Designing a minibinder for a phage tail assembly protein

The target was a phage tail assembly protein from Betaproteobacteria, or possibly one domain of it. Its site was a largely helical surface on which leucines, alanines and a phenylalanine lay among polar and acidic side chains.

Target sequence: MQKLTLKYPLKLSDKLEITELKFRDYATAQDLLAFDERGANKQTITLIANLTGNDEAVISKLHVADFRAADAICSKMLAEDATEKNVPES

Starting minibinder, 89 residues: SNPEEEEAARLRIERRRLKWYLMLLLMVLKNMPEGEAREFAIELVRRIRRHFPNNPELMRIIRALLRALRRARSKAEVRRAVRRAVRRL

Here is the predicted structure of the unmutated complex.
């Protein structure tokens, strides 16, 4: 599980503030199909939202610095998984 | 900016998009049951193809990937075919 501490926490209400994003280390077929259903402009937001368990609306409110950091985490996770050669036998 | 630079930027964006799609597919396949992997990958790649109608380079990569997926006999072969396509991007 990768974590991102937000430089600019999101205050969603007087009693709800998001200070970090926690990323799943796996993706499902539904995550990919949701990613595909979005236009190019929203695909990154959709993936971050799904991997962190947040609504797209919440992710859309991120400061650009935190959004770039979240995008970088997604890219790194996908690239590391794509180059992995020691796949467990099943 | 001029039309040639705009076209080059579009092609780079589309290349990055396809790479993201295929890397995400690899992550999904990692935990997918053996019997479902091939058909899911084929269906997804056929859907992805529709996003790049005006990109001959990407279409060549996608078509080669589809041929390899149709021949694949195991999840390992499916994942190998997808990984090969990622390396071309």
């Amino acid at each position: 599980m990768q974590k991102l501490t937000l430089k600019y926490p999101l205050k969603l209400s007087d009693k709800l503030e998001i200070t970090e994003l926690k990323f799943r280390d796996y993706a499902t077929a539904q995550d990919l199909l949701a990613f595909d259903e979005r236009g190019a402009n929203k695909q990154t937001i959709t993936l971050i939202a799904n991997l962190t368990g947040n609504d797209e609306a919440v992710i859309s409110k991120l400061h650009v610095a935190d959004f770039r950091a979240a995008d970088a985490i997604c890219s790194k996770m996908l690239a590391e998984d794509a180059t992995e050669k020691n796949v467990p036998e099943s | 900016s001029n039309p040639e630079e705009e076209e080059a930027a579009r092609l780079r964006i589309e290349r990055r998009r396809l790479k993201w799609y295929l890397m995400l597919l690899l992550m999904v396949l990692k935990n997918m049951p053996e019997g479902e992997a091939r058909e899911f990958a084929i269906e997804l790649v056929r859907r992805i193809r529709r996003h790049f109608p005006n990109n001959p380079e990407l279409m060549r990569i996608i078509r080669a990937l589809l041929r390899a997926l149709r021949r694949a006999r195991s999840k390992a072969e499916v994942r190998r075919a997808v990984r090969r396509a990622v390396r071309r991007l």

In each round, one or more mutations were made in the parent, meaning the best design up to that point. Mutations always refer to the binder, and target residues are identified as such. All structures and outcomes given here were predicted by a structural model and, though plausible, have not been checked by experiment.

Round 1. Val28Tyr, in the binder's first helix, reduced predicted binding. A small branched side chain gave way to a large aromatic one, but neither the starting design nor the variant could be placed reliably on the target, so no contacts explained the loss. Val28 was kept.

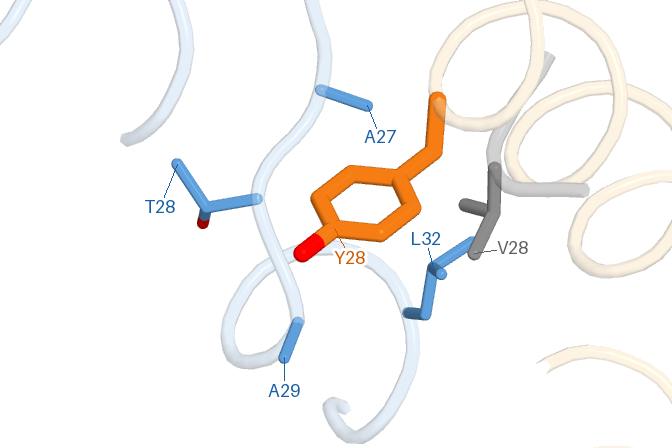
Val28Tyr with target Ala27, Thr28, Ala29 and Leu32, showing the old side chain in gray, the new one in orange and the target's residues in blue. The close-ups each come from a single predicted structure, whose polar contacts are dashed; the discussion ignores those that don't recur across predictions.

Round 2. With Leu44Asn, in the second helix, predicted binding was reduced. Asparagine is more polar than leucine and less suited to a helix, which may have mattered, although neither design had a dependable interface to examine. The starting design remained the parent.

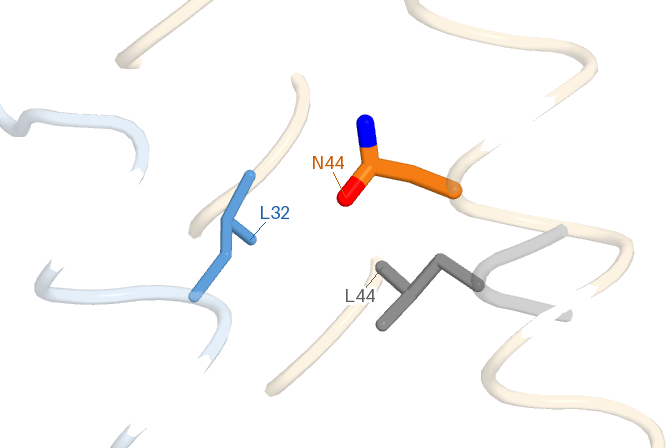
Leu44Asn with target Leu32.

Round 3. Arg17Ala, in the first helix, reduced predicted binding. It removed a long, positively charged side chain able to donate hydrogen bonds. Since docking was uncertain both before and after, no lost partner could be identified, and the arginine stayed.

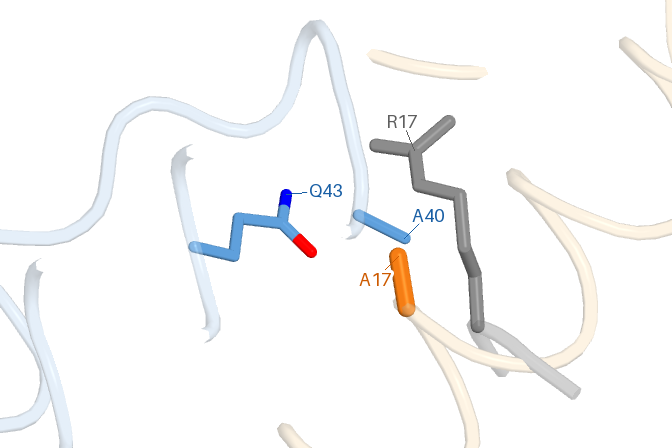
Arg17Ala beside target Ala40 and Gln43.

Round 4. Met23Leu/Leu26His/His51Arg greatly improved predicted binding, and the binder now took up a well-defined position. From the first helix, Leu23 rested against target Leu78, while His26 lay against target Asp81 and hydrogen-bonded to it. From the second, Arg51 formed a salt bridge with target Asp36. Matching a nonpolar residue and two carboxylates with suitable partners probably settled the orientation, though the gain could not be assigned to any one mutation. This variant became the parent.

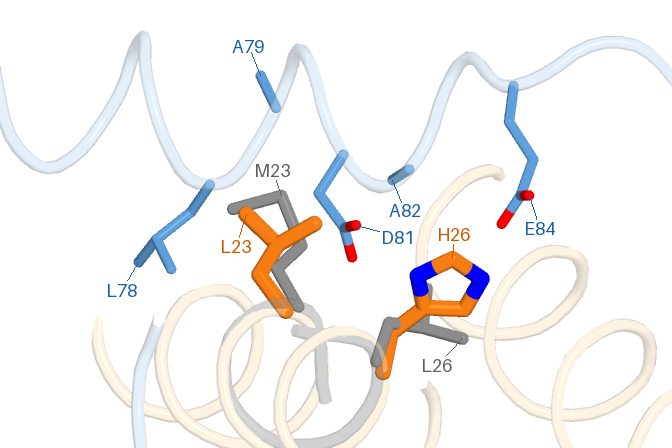
Met23Leu/Leu26His with target Leu78, Ala79, Asp81, Ala82 and Glu84.

Round 5. Tyr21Met sharply reduced predicted binding. In the parent, this first-helix tyrosine lay against target Phe35 and Asp36 and hydrogen-bonded to target Asp36 and Gln43. Methionine offered neither a flat ring nor a hydroxyl, and the variant had no reliable placement. The position appeared to need tyrosine's combination of packing and polar bonding, and Tyr21 was retained.

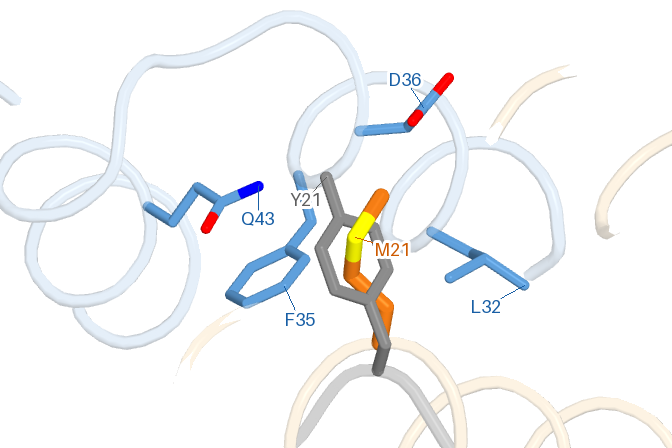
Tyr21Met among target Leu32, Phe35, Asp36 and Gln43.

Round 6. After Val28Pro, predicted binding was greatly reduced. The valine had fitted against target Ala27, Thr28, Ala29 and Leu32, whereas the proline variant gave no convincing complex. Proline lacks the backbone amide hydrogen that a helix uses, so it may have distorted the first helix where it met this patch. The mutation was discarded.

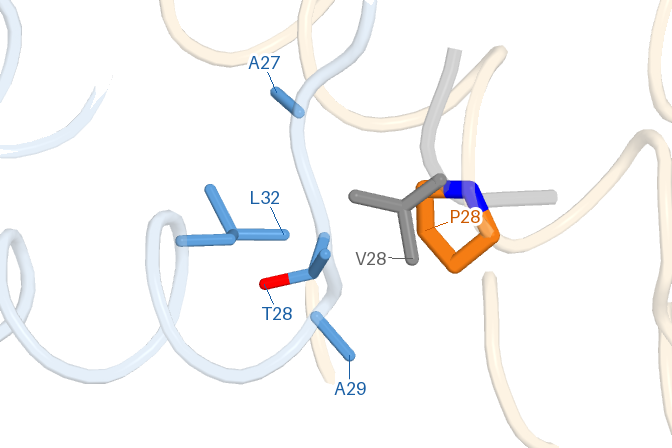
Val28Pro with target Ala27, Thr28, Ala29 and Leu32.

Round 7. Tyr21Lys/Leu23Met/Phe40Leu strongly reduced predicted binding and left the docking unresolved. It altered three contacts at once: Tyr21 with target Phe35, Asp36 and Gln43, Leu23 with target Leu78, and Phe40, in the second helix, with target Ala29 and Leu32. Round 5 suggested that losing the tyrosine could have been enough, but the effects were not separable. The parent was kept.

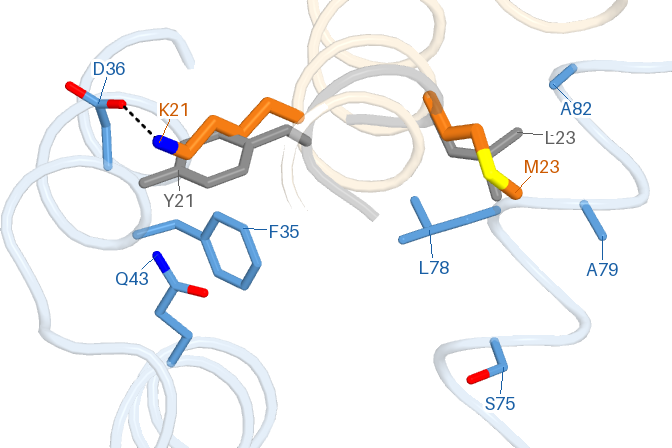
Tyr21Lys/Leu23Met with target residues including Phe35, Asp36, Gln43 and Leu78.

Round 8. Leu23Arg/Arg47Lys/Arg51Lys brought a large reduction in predicted binding. In the parent, Leu23 met target Leu78, Arg47 in the second helix grazed target Leu33 and Asp36, and Arg51 paired with that same aspartate. The variant had no settled position and was dropped. Either a charge at a nonpolar contact or the shorter reach of the lysines could have contributed.

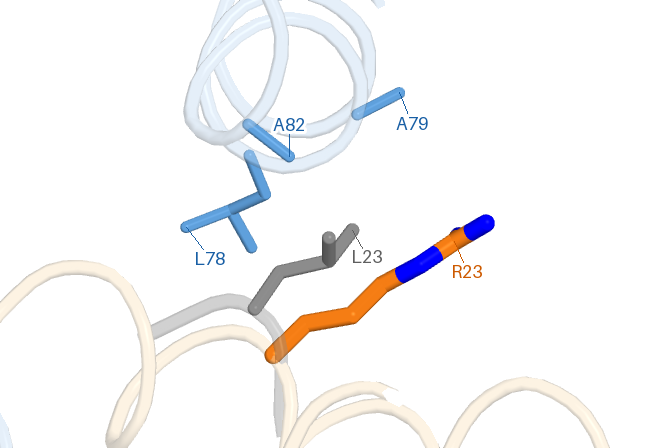
Leu23Arg beside target Leu78, Ala79 and Ala82.

Round 9. Arg47Ala greatly reduced predicted binding, leaving no trustworthy complex. The arginine's marginal contacts with target Leu33 and Asp36 did not account for so large an effect. Its positive charge near the aspartate may have counted for more than direct contact suggested. Arg47 stayed.

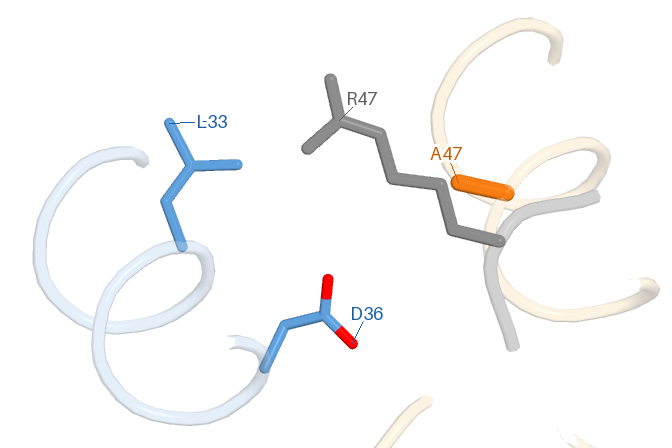
Arg47Ala with target Leu33 and Asp36.

Round 10. With Lys30Leu, in the first helix, predicted binding was improved. The lysine had formed a salt bridge with target Asp81, which the leucine only brushed, so the contacts offered no direct explanation. Exposed salt bridges often yield little once the cost of shedding water is paid, and leucine may have steadied the helix. The mutation was carried into the new parent.

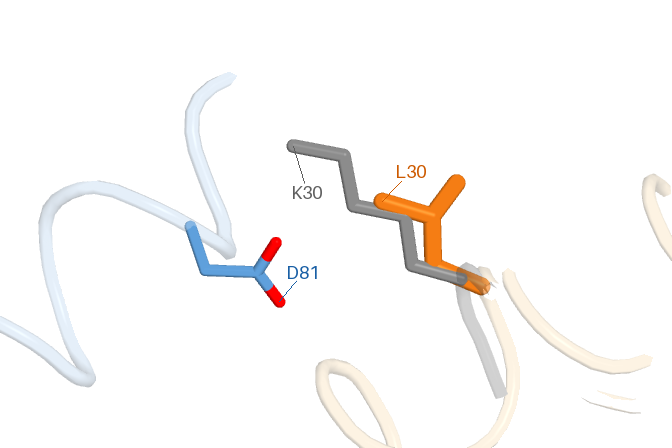
Lys30Leu beside target Asp81.

Round 11. Leu24Phe/Val28Leu/Arg51Met severely reduced predicted binding. Leu24, in the first helix, had nestled among target Leu32, Phe35, Leu47 and Leu78, with Val28 on the adjoining patch. The variant could not be docked with confidence and was set aside. Two larger side chains may have crowded a close fit, although methionine also could not replace the salt bridge from Arg51 to target Asp36.

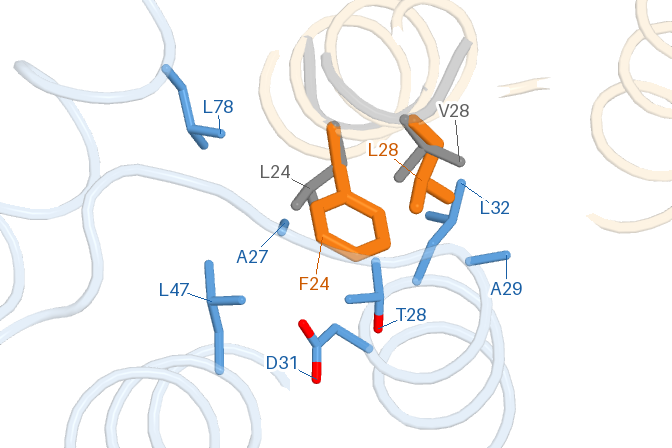
Leu24Phe/Val28Leu, superimposed on the parent's pose, with target residues including Ala27, Leu32, Leu47 and Leu78.

Round 12. For Leu24Tyr/Val28Ile/Arg47Leu, predicted binding was greatly reduced, and no clear binding mode remained. Tyrosine brought bulk and a hydroxyl to the nonpolar cluster around Leu24, and isoleucine enlarged the side chain facing target Ala27 and Ala29. Crowding was plausible but unproven, because removing Arg47 had been very costly by itself in round 9. The parent stood.

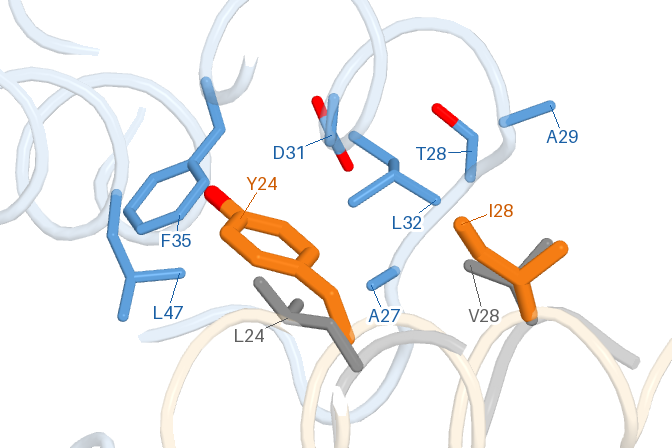
Leu24Tyr/Val28Ile with target residues including Ala27, Ala29, Leu32, Phe35 and Leu47.

Round 13. Met27Trp, in the first helix, reduced predicted binding. Methionine had touched target Tyr26, Ala27, Met77, Leu78 and Asp81, with a backbone hydrogen bond to the last. Tryptophan kept all of these and also reached target Asp25 and Leu51, but binder Trp20 lost its hydrogen bond to target Ser75. The larger ring may have shifted the helix, gaining local contact at the expense of the fit elsewhere. Met27 was retained.

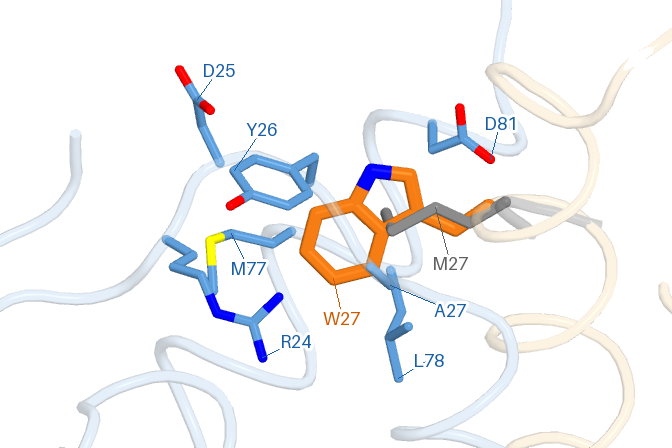
Met27Trp with target residues including Asp25, Tyr26, Met77, Leu78 and Asp81.

Round 14. Leu23Arg, made alone, greatly reduced predicted binding. The parent's packing against target Leu78 gave way to an uncertain placement, probably because a long charged side chain suited that nonpolar contact poorly. This mutation could therefore have sufficed for the loss in round 8, leaving the effect of the lysines there unknown. Leu23 was kept.

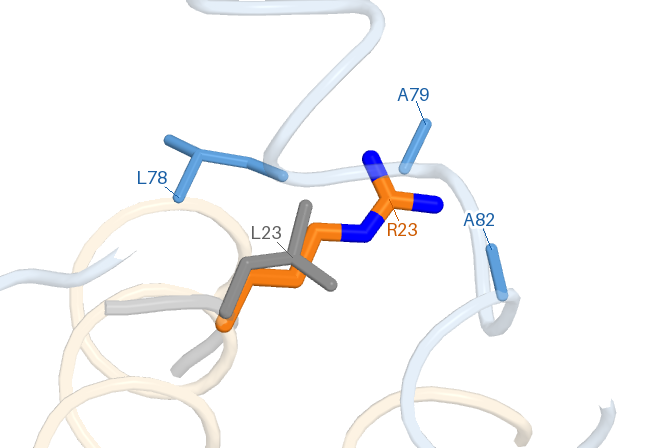
Leu23Arg with target Leu78, Ala79 and Ala82.

Round 15. Ala8Glu/Tyr21Trp/Arg51His led to a steep reduction in predicted binding, with no dependable docking. Ala8, early in the first helix, had lacked a consistent target partner, making the other two mutations likelier causes. Tryptophan probably could not reproduce the bonds from Tyr21 to target Asp36 and Gln43, and histidine, shorter and mostly neutral, was an unlikely substitute in the salt bridge from Arg51. None was adopted.

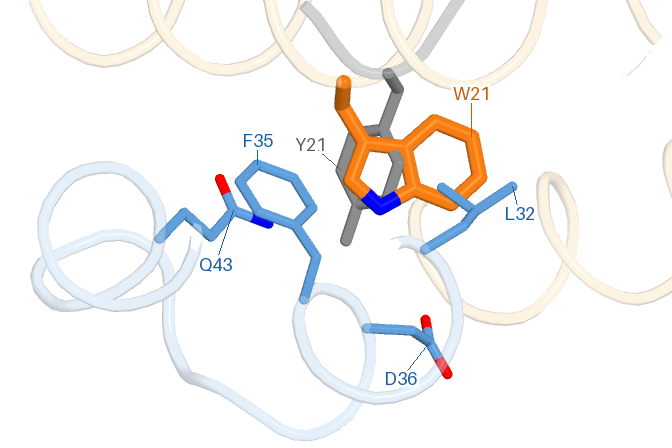
Tyr21Trp among target Leu32, Phe35, Asp36 and Gln43.

Round 16. Trp20Gly/Arg51Ile/Arg83Met greatly reduced predicted binding. Trp20, in the first helix, had contacted target Phe35, Thr44, Leu47, Asp71, Cys74, Ser75 and Leu78, and hydrogen-bonded to the serine. Arg51 had paired with target Asp36, and Arg83, in the fourth helix, had leaned on target Ala82. The variant lacked a defined position and was rejected. Exchanging the indole for flexible glycine was a likely cause, though it was not tested alone.

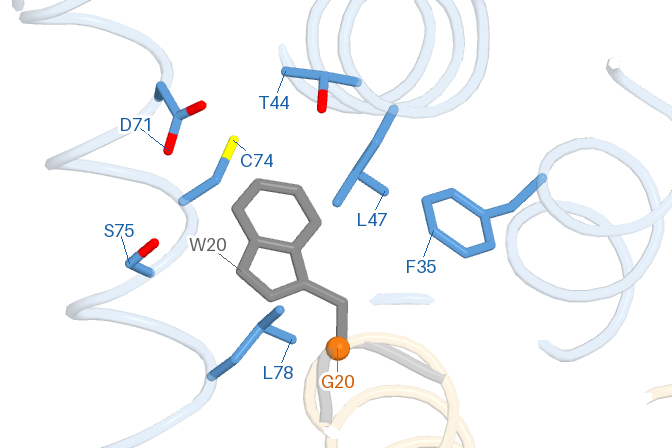
Trp20Gly, superimposed on the parent's pose, with target residues including Phe35, Leu47, Cys74, Ser75 and Leu78.

Round 17. With Leu23Glu/Leu25Lys/Arg51Lys, predicted binding was strongly reduced and the complex became uncertain. Leu23 and Leu25 of the first helix had covered target Leu78 and Leu32, respectively, and burying charges there would be expected to be costly. Lysine kept the charge of Arg51 but lacked the guanidinium group that had faced target Asp36. The individual effects were unresolved, and the parent was kept.

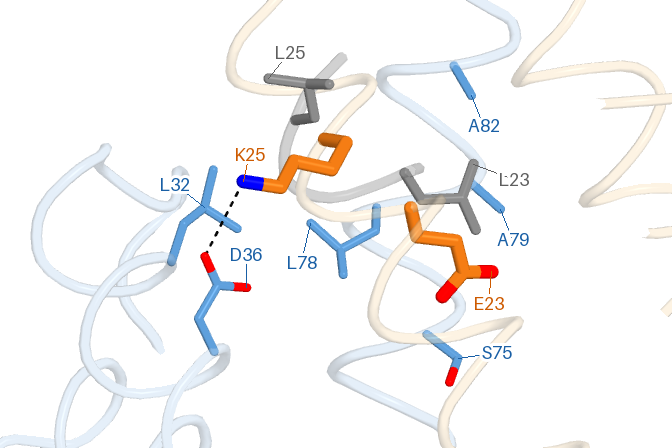
Leu23Glu/Leu25Lys with target residues including Leu32, Asp36 and Leu78.

Round 18. Leu11Arg/Ile13Phe/Glu43Met improved predicted binding. In the first helix, Phe13 reached target Ala40, whereas isoleucine had made no lasting contact. Binder positions 11 and 43, in the first and second helices, had no steady target partner before or after. The ring plausibly extended the nonpolar interface, but the other two mutations might have helped through the binder's fold or by making it more positive toward an acidic site. All three passed into the parent.

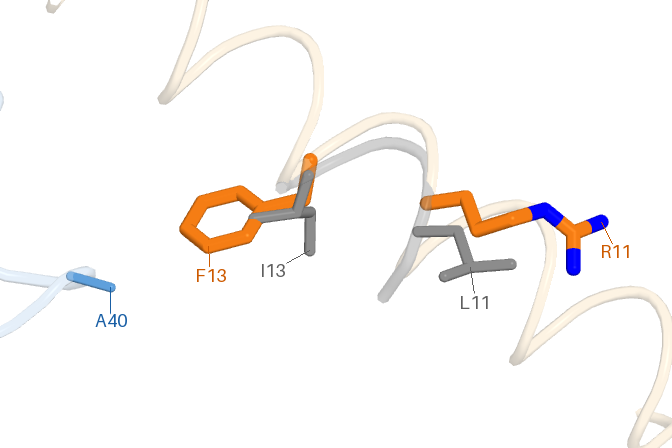
Leu11Arg/Ile13Phe with target Ala40.

Round 19. Arg17Lys greatly reduced predicted binding. Like arginine, lysine lay against target Ala40 and hydrogen-bonded to target Gln43, and it added a bond to the backbone of that alanine. However, binder Trp20 lost both its contact with target Thr44 and its hydrogen bond to target Ser75. As in round 13, the mutation may have unsettled the tryptophan while preserving its own contacts. Arg17 was retained.

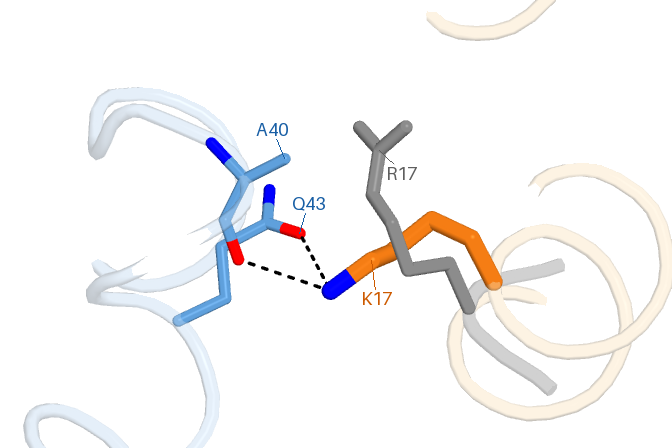
Arg17Lys with target Ala40 and Gln43.

The best design was the one from round 18. It carried Leu11Arg/Ile13Phe/Met23Leu/Leu26His/Lys30Leu/Glu43Met/His51Arg, had a confidently modelled interface, and showed greatly improved predicted binding over the start.

Final sequence: SNPEEEEAARRRFERRRLKWYLLLLHMVLLNMPEGEAREFAIMLVRRIRRRFPNNPELMRIIRALLRALRRARSKAEVRRAVRRAVRRL

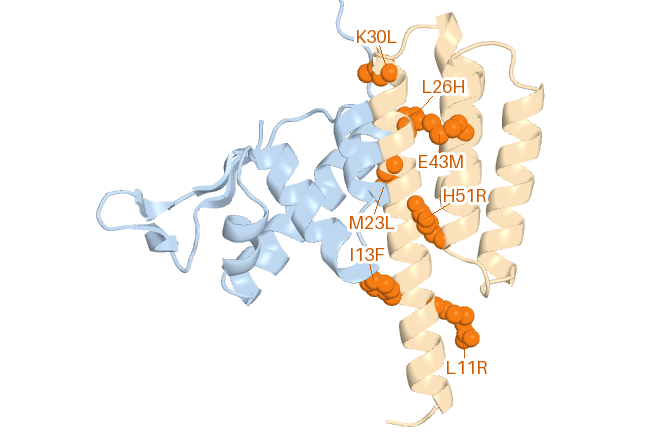
The final complex, with the target in pale blue, the binder in pale orange and the side chains that differ from the start as orange spheres.

For this target, the predictions favored a helix with a closely fitted nonpolar face. Binder Trp20 and Leu24 shared target Phe35, Leu47 and Leu78, while binder Leu23 and the flexible Met27 also met that last leucine. The compact Val28 joined binder Leu25, Phe40 and Leu44 around target Leu32, and binder Phe13 reached target Ala40. Tyrosine suited binder position 21, where it combined ring packing with hydrogen bonds to target Asp36 and Gln43.

Around this face, the predictions favored arginines and other hydrogen-bonding side chains. In the final model, binder Arg16 paired with target Asp71, binder Arg47 now joined Arg51 in bridging to target Asp36, and binder Arg79 and Arg83 paired with target Asp81 and Glu84, respectively. Binder His26 bonded to target Asp81, and binder Arg17, for which lysine was a poor substitute, to target Gln43. Not every salt bridge was needed, since leucine outperformed lysine at binder position 30. The changes to avoid in the binder, by these predictions, were a charge at position 23, proline or probably extra bulk at 28, the loss of Arg17, Tyr21 or Arg47, and extra contacts gained at the expense of Trp20.